Side-chain swaps in an antibody Fv against an RHS repeat protein

The target is an RHS repeat domain-containing protein from Gammaproteobacteria, possibly a single domain of it.

Target sequence: VNTRYEYDGLGNLTRLVSPDSGTTTFEHDAAGNVIRRTDARGTVTEYRYDALNRLIERHSPSDPSLDVQYRYDLTADGNKGIGRL

Starting Fv, numbered sequentially along each chain: VH: DVQLQESGPSLVKPSQTLSLTCSVTGDSISSGQWSWIRKFPGNRLEYMGYVNYEGDAHYNPSLKSRISITRDTSKNQYYLDLNSVTTEDTATYYCANFILEYWGQGTLVTVSA VL: DIVLTQSPATLSVTPGNSVSLSCRASQSLSTFLHWYQQKSHESPRLLIKYADILESGIPSRFSGSGSGTDFTLSINSVETEDFGMYFCQQDRGTIATFGGGTKLEIK

The predicted pose of the binder on its target:
């Protein structure tokens, strides 16, 4: 029993089938960023990015109280700061 | 590919319970979340609610006291029950997956004496 | 609830011309706004997701733009098969809501 990976024609991972975690699917924008993740339970997480392809929002449609927004200060940050809650 | 199909009566009398079934093929409902939506005469769409992967339902607050969404994973079906209907519940009812990418064909339910 | 207001309610167009349909939200949606087409006697069909991402299989004459509270669906060179209802839908709030729709009809 092995983990299986599926990719689109651009090399983006679109499906992960794990014996431990089940099936997770991914959708991407034209730049290859993950814009939607659906886990084996059907839980959806959505992602938005700025023009520099940095994550700016993680959205949980089934429970928006879990939403996270990320802010970057271009002059001070130098494009760092991803993952802050 | 995932396919959804609504079934149930097309005519329901006021004060009765409207009961519909969505049959899902091409995927297991136990690993996803599943929605009901309706379209009123005049083209207004209303999201009614969904049932999650654990079988727990979440409802539009406007319907909370009247609506029940349940599922039967052994039949790969999920259900809508809407209690105490009035003529204002006349609509086309759709089942769909949670992200609203796959829709059933819809079933018109008329509430009339 | 997040209210989505679509305008115009009806838009008459001669095939070959281009049109834009508006959806305005009562609260910021970021880009969590989607567009659907519904023709007579059919179920809704997803056209655009996340404001500007074209769904697979949808003709490239359709496009979307906007963020926050103002969103636009554009159809470049309308074809006769494009006539029907168009709805916006948001999934940012605690409950999904739809706009009231724009009817696209032949002029």
């Amino acid at each position: 029993v092995n983990t299986r990976y599926e990719y689109d024609g651009l090399g983006n991972l679109t499906r992960l089938v794990s014996p431990d975690s089940g099936t997770t699917t991914f959708e991407h924008d034209a730049a290859g960023n993950v814009i939607r993740r659906t886990d084996a339970r059907g839980t959806v997480t959505e992602y938005r990015y700025d023009a520099l392809n940095r994550l700016i929002e993680r959205h949980s449609p089934s429970d928006p109280s879990l939403d996270v927004q990320y802010r970057y200060d271009l002059t001070a940050d130098g494009n760092k700061g991803i993952g802050r809650l | 590919d995932v396919q959804l199909q609504e079934s149930g009566p097309s005519l329901v009398k006021p004060s009765q319970t409207l009961s519909l079934t969505c049959s899902v093929t091409g995927d297991s409902i136990s690993s996803g979340q599943w929605s009901w939506i309706r379209k009123f005469p005049g083209n207004r769409l209303e999201y009614m609610g969904y049932v999650n992967y654990e079988g727990d339902a979440h409802y539009n607050p406007s319907l909370k006291s009247r609506i029940s969404i349940t599922r039967d994973t052994s039949k790969n079906q999920y259900y809508l029950d809407l209690n105490s209907v009035t003529t204002e519940d006349t609509a086309t009812y759709y089942c769909a997956n949670f992200i609203l990418e796959y829709w059933g064909q819809g079933t018109l339910v008329t509430v009339s004496a | 609830d997040i209210v989505l207001t679509q305008s115009p309610a009806t838009l008459s167009v001669t095939p070959g011309n281009s049109v834009s349909l508006s959806c305005r939200a009562s609260q910021s949606l970021s880009t969590f706004l989607h567009w659907y087409q519904q023709k007579s006697h059919e179920s809704p069909r997803l056209l655009i997701k996340y404001a500007d991402i074209l769904e697979s299989g949808i003709p490239s004459r359709f496009s979307g733009s906007g963020s926050g509270t103002d969103f636009t669906l554009s159809i470049n060179s309308v074809e006769t098969e494009d006539f029907g209802m168009y709805f916006c839908q948001q999934d940012r709030g605690t409950i999904a809501t739809f706009g009231g729709g724009t009817k696209l009809e032949i002029k």

Nothing here is measured; every structure and every effect on binding is a computed prediction.

1. The light-chain R92S variant is predicted to underperform the starting design, which remains the current lead. R92, in CDR-L3, forms a salt bridge with target E57. Serine is short and uncharged, which may matter here, but the variant has no reliable pose to establish the cause.

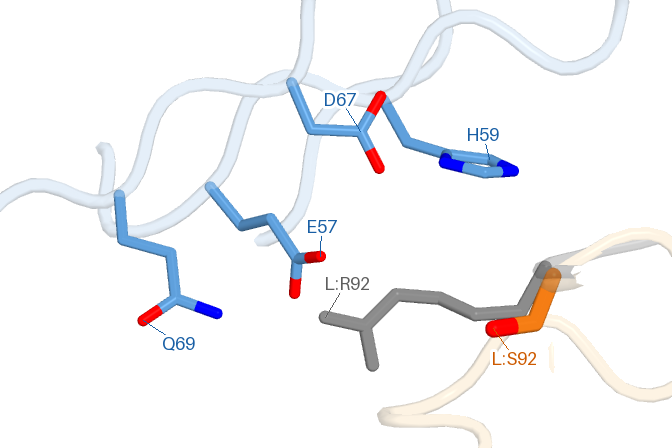
Light-chain R92S near target E57, H59 and D67, with the old side chain gray, the new one orange and target residues blue. Here and below, any dashes link polar atoms that lie close in one sampled model; the text counts only contacts that most of the models share.

2. Engineered into the current lead, light-chain Y50R loosens predicted binding. Y50, in CDR-L2, packs against target I35, R36 and E46 and hydrogen-bonds to R36 and E46. Arginine's placement is uncertain, but it plausibly suffers from lacking a ring and bringing positive charge near target R36.

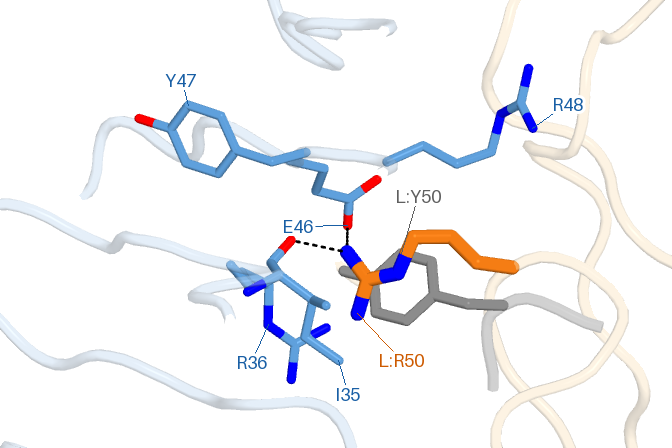
Light-chain Y50R with target I35, R36 and E46.

3. With heavy-chain F98E + light-chain G93N, predicted affinity falls sharply. Heavy-chain F98, in CDR-H3, rests on target V44, P61 and S62, while light-chain G93, in CDR-L3, only grazes target P61 and P64. A carboxylate probably suits that largely nonpolar patch poorly, although the pose is unresolved and neither swap is tested alone.

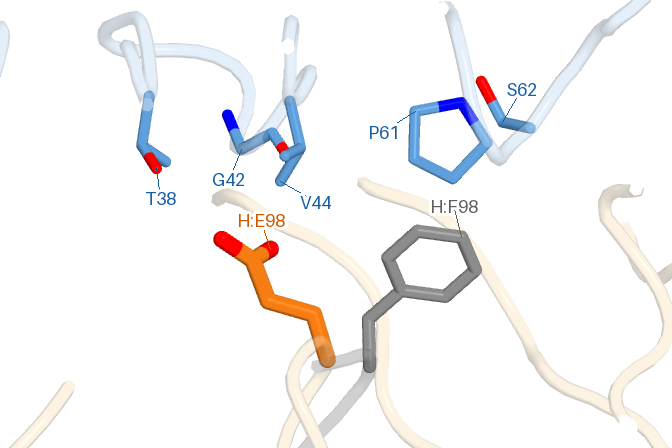
Heavy-chain F98E, overlaid on the earlier pose, with target V44, P61 and S62.

4. The binder with light-chain F32M + R92Q is expected to bind far less tightly than the current lead. F32, in CDR-L1, lies against target E46, R48, E57 and H59. The pair removes both this flat ring and the charge that pairs with target E57. Either loss could contribute, and no dependable pose emerges.

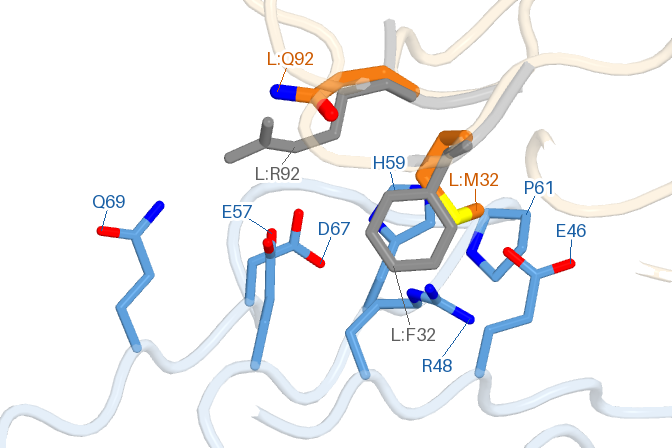
Light-chain F32M + R92Q, overlaid on the earlier pose, with target E46, R48, E57 and H59.

5. The prediction for heavy-chain E101S + light-chain D91S is a loss in affinity. Heavy-chain E101, in CDR-H3, forms a salt bridge with target R36 and sits near target E27; serine makes no lasting contact. Light-chain S91 keeps the backbone hydrogen bond to target H59 and removes an acid from beside target E46. Easing these like-charge encounters apparently does not offset what the acids provide.

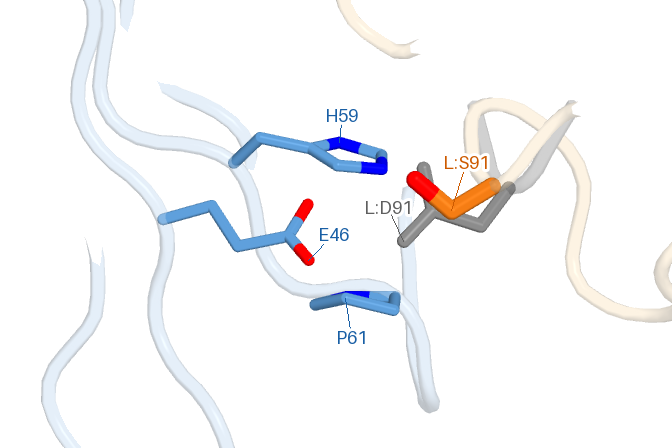
Light-chain D91S with target E46, H59 and P61.

6. In predicted binding, the heavy-chain I99L + E101D variant is impaired. I99, in CDR-H3, packs against target R36 and V44. Leucine moves the branch point and aspartate shortens the acid, so the loop may be sensitive to shape, but the pose is too uncertain to tell.

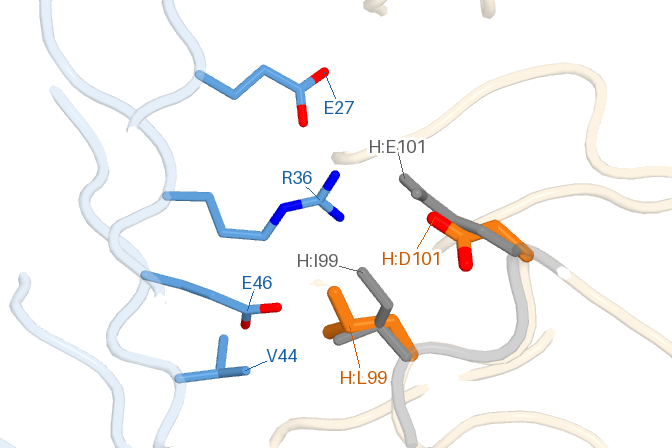
Heavy-chain I99L + E101D with target E27, R36 and V44.

7. The heavy-chain Y53E + light-chain F32L variant is predicted to fall far short of the current lead. Heavy-chain Y53, in CDR-H2, lies against target R41, and light-chain F32 covers the patch around target H59. No trustworthy pose results. Both rings disappear together, though a second large loss without an aromatic at light-chain 32 suggests that one matters there.

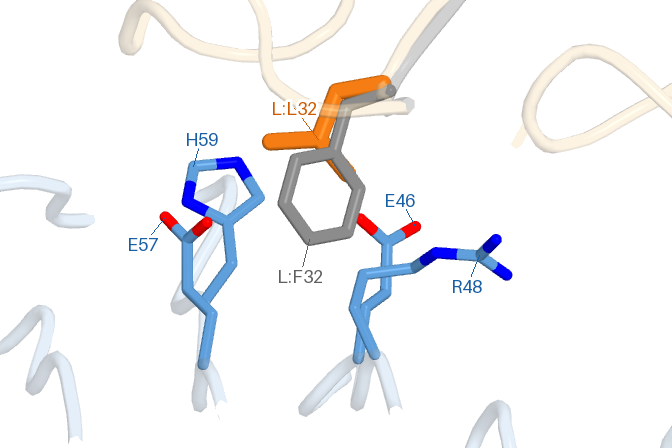
Light-chain F32L, overlaid on the earlier pose, with target E46, R48, E57 and H59.

8. Introduced into the current lead, light-chain K49Y greatly loosens predicted binding. This framework lysine forms a salt bridge with target E27, despite lying near the positive target R36. Tyrosine cannot be placed reliably; its missing charge or added bulk may be responsible.

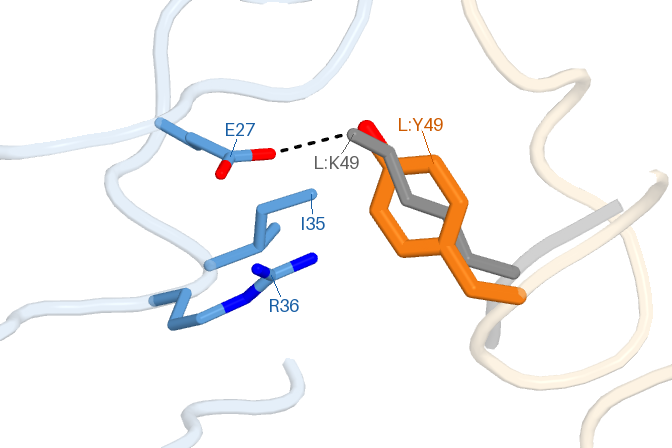
Light-chain K49Y with target E27, I35 and R36.

9. If the binder carries heavy-chain E54D + E101W, its computed affinity drops steeply. E54, in CDR-H2, has no persistent target contact, whereas E101 sits by target E27 and R36. A bulky indole among those charges is the likelier cause, but the swaps are not separated and the pose is uncertain.

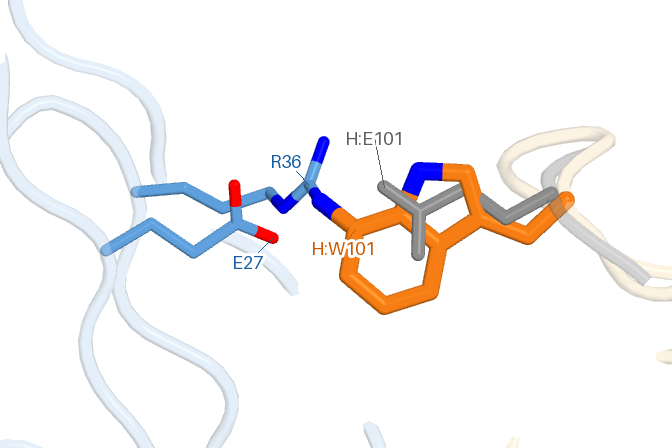
Heavy-chain E101W with target E27 and R36.

10. The binder with heavy-chain G32Y is expected to bind less tightly than the current lead. G32, in CDR-H1, only brushes target R41 and G42, whereas tyrosine packs against target T38 and G42. The added contact does not explain the loss; glycine may permit a loop shape that larger residues disturb.

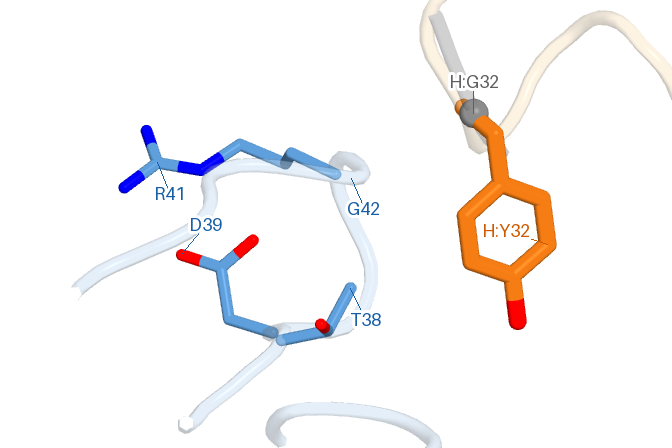
Heavy-chain G32Y with target T38, R41 and G42.

11. The prediction for light-chain Y50F is a gain in affinity, and the variant becomes the current lead. Phenylalanine keeps the packing against target I35, R36 and E46 without the hydrogen bonds. Elsewhere, light-chain R92 settles against target H59, light-chain K49 is no longer close to target R36, and heavy-chain E101 loses its salt bridge to that arginine. The ring seems to be what counts, and the hydroxyl may not repay the cost of shedding water.

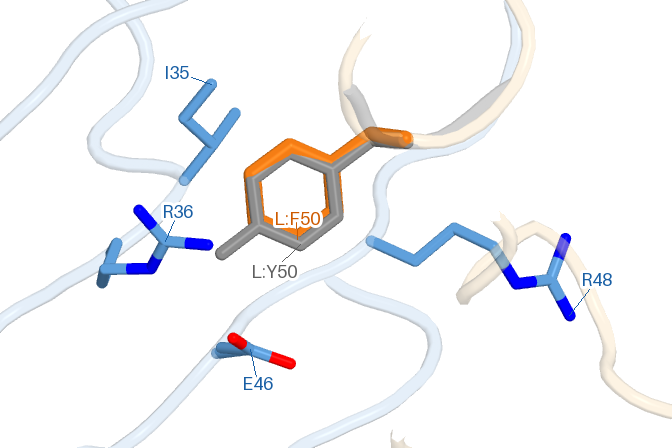
Light-chain Y50F with target I35, R36 and E46.

12. Predicted binding improves with light-chain G93S + T94H, and both swaps join F50 in the current lead. S93, like glycine, only skims target P61 and P64. H94, in CDR-L3, keeps threonine's contact with target P64, adds packing against target S62 and hydrogen-bonds to its backbone, while light-chain R92 leaves target H59. The contacts point to histidine, but its effect is not isolated.

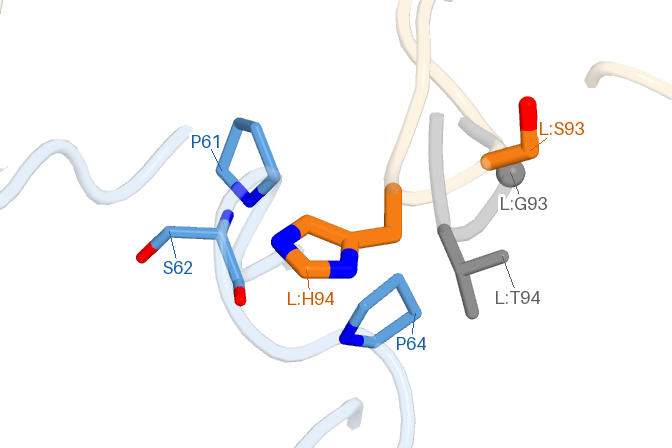
Light-chain G93S + T94H with target P61, S62 and P64.

13. The heavy-chain G32D + Y53F variant is predicted to underperform the current lead by a wide margin. D32 still only brushes target R41 and G42, and F53 still packs against target R41, so the contacts offer no explanation. The result fits a preference for glycine at heavy-chain 32, though the lost hydroxyl could also matter.

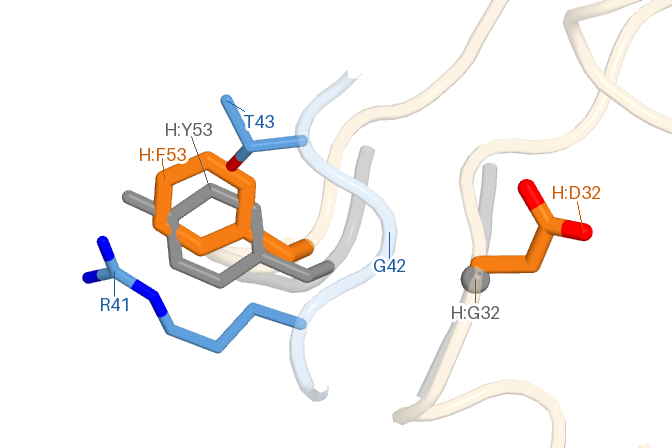
Heavy-chain G32D + Y53F with target R41, G42 and T43.

14. Built into the current lead, light-chain F50H weakens predicted binding. Histidine packs against target I35 and E46 and hydrogen-bonds to E46, but loses contact with target R36. Light-chain K49 gains packing with target I35, and light-chain R92 a salt bridge with target D67. These additions apparently cannot make up for a smaller, more polar ring.

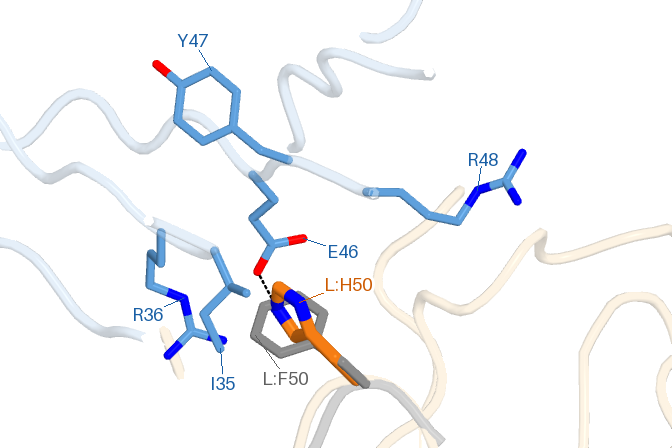
Light-chain F50H with target I35, R36 and E46.

15. With heavy-chain I99P, expected affinity falls sharply. Proline retains contact with target R36 but loses target V44. Heavy-chain S31 and Q33 also lose their hydrogen bonds to the backbone of target G42, and heavy-chain F98 leaves target S62. Proline's constrained backbone probably distorts CDR-H3 and shifts the neighboring CDR-H1.

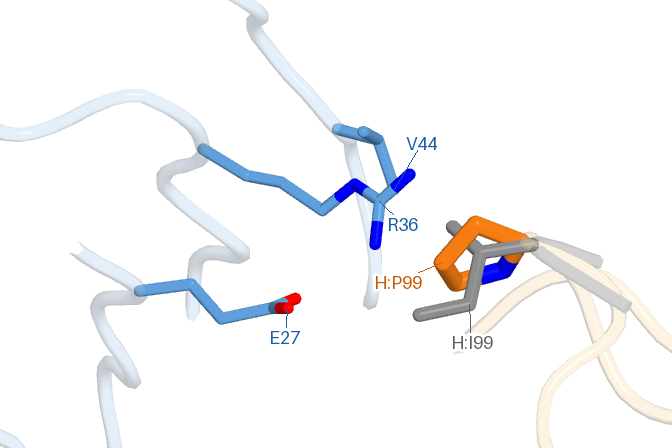
Heavy-chain I99P with target R36 and V44.

16. The binder with the light-chain F50Y reversion should, by prediction, bind less tightly than the current lead. Tyrosine keeps the same packing partners and hydrogen-bonds to target E46. The salt bridge from heavy-chain E101 to target R36 returns, as does the like-charge approach of light-chain K49 to that arginine. Extra polar contacts again fail to outweigh the hydroxyl's apparent cost.

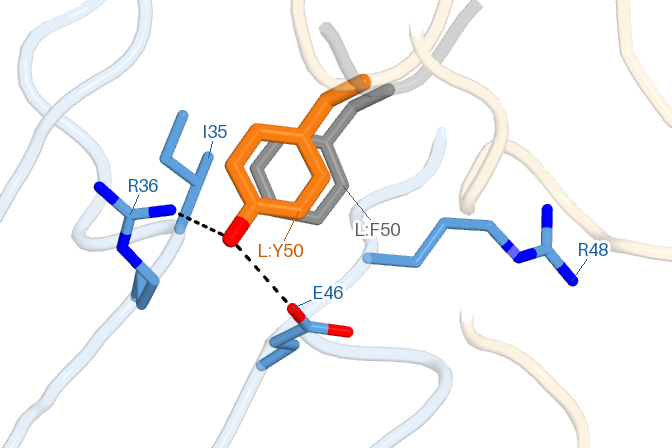
Light-chain F50Y with target I35, R36 and E46.

17. The prediction for light-chain T31V + F32W is a gain in affinity, and both swaps are kept. V31, in CDR-L1, still packs against target R48 but lacks threonine's hydrogen bond to it. W32 keeps phenylalanine's partners, reaches target Y47 and hydrogen-bonds to target E57. Light-chain R92 loses its salt bridge to target E57, and light-chain H94 its packing with target P64. The broader ring plausibly drives the gain, although valine may contribute.

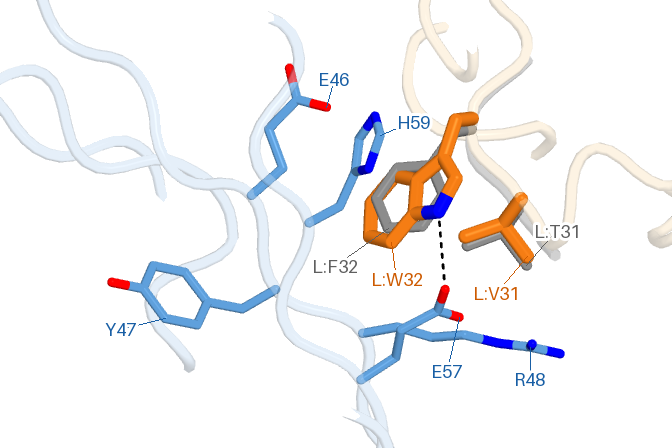
Light-chain T31V + F32W with target E46, Y47, R48, E57 and H59.

The best design carries light-chain T31V + F32W + Y50F + G93S + T94H and the original heavy chain. It is predicted to bind far better than the starting design, with a confidently modelled interface.

Final sequence: VH: DVQLQESGPSLVKPSQTLSLTCSVTGDSISSGQWSWIRKFPGNRLEYMGYVNYEGDAHYNPSLKSRISITRDTSKNQYYLDLNSVTTEDTATYYCANFILEYWGQGTLVTVSA VL: DIVLTQSPATLSVTPGNSVSLSCRASQSLSVWLHWYQQKSHESPRLLIKFADILESGIPSRFSGSGSGTDFTLSINSVETEDFGMYFCQQDRSHIATFGGGTKLEIK

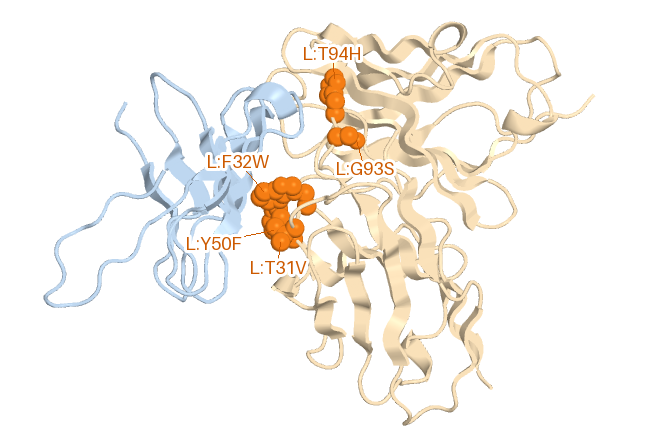
The final complex, with the target pale blue, the binder pale orange and side chains that differ from the start as orange spheres.

Against this target, the predictions favor aromatic rings laid across the strands. Light-chain 32 does best with tryptophan over target E46, R48, E57 and H59, accompanied by valine at light-chain 31. Light-chain 50 favors phenylalanine over tyrosine, histidine or arginine against target I35, R36 and E46. Histidine at light-chain 94, together with serine at 93, suits the target loop around S62.

The predictions also favor keeping light-chain K49 opposite target E27, heavy-chain F98 and I99 on the patch around target V44, and heavy-chain Y53 against target R41. Heavy-chain G32 is best left small, between the S31 and Q33 that hydrogen-bond to target G42. Light-chain R92 and heavy-chain E101 are worth retaining, since no variant replacing them improves, although their salt bridges appear dispensable.

Swaps to avoid include proline at heavy-chain 99 and, on the evidence of paired changes, an acid at heavy-chain 98 or a nonaromatic residue at light-chain 32. Added hydrogen bonds or salt bridges do not by themselves improve predicted binding.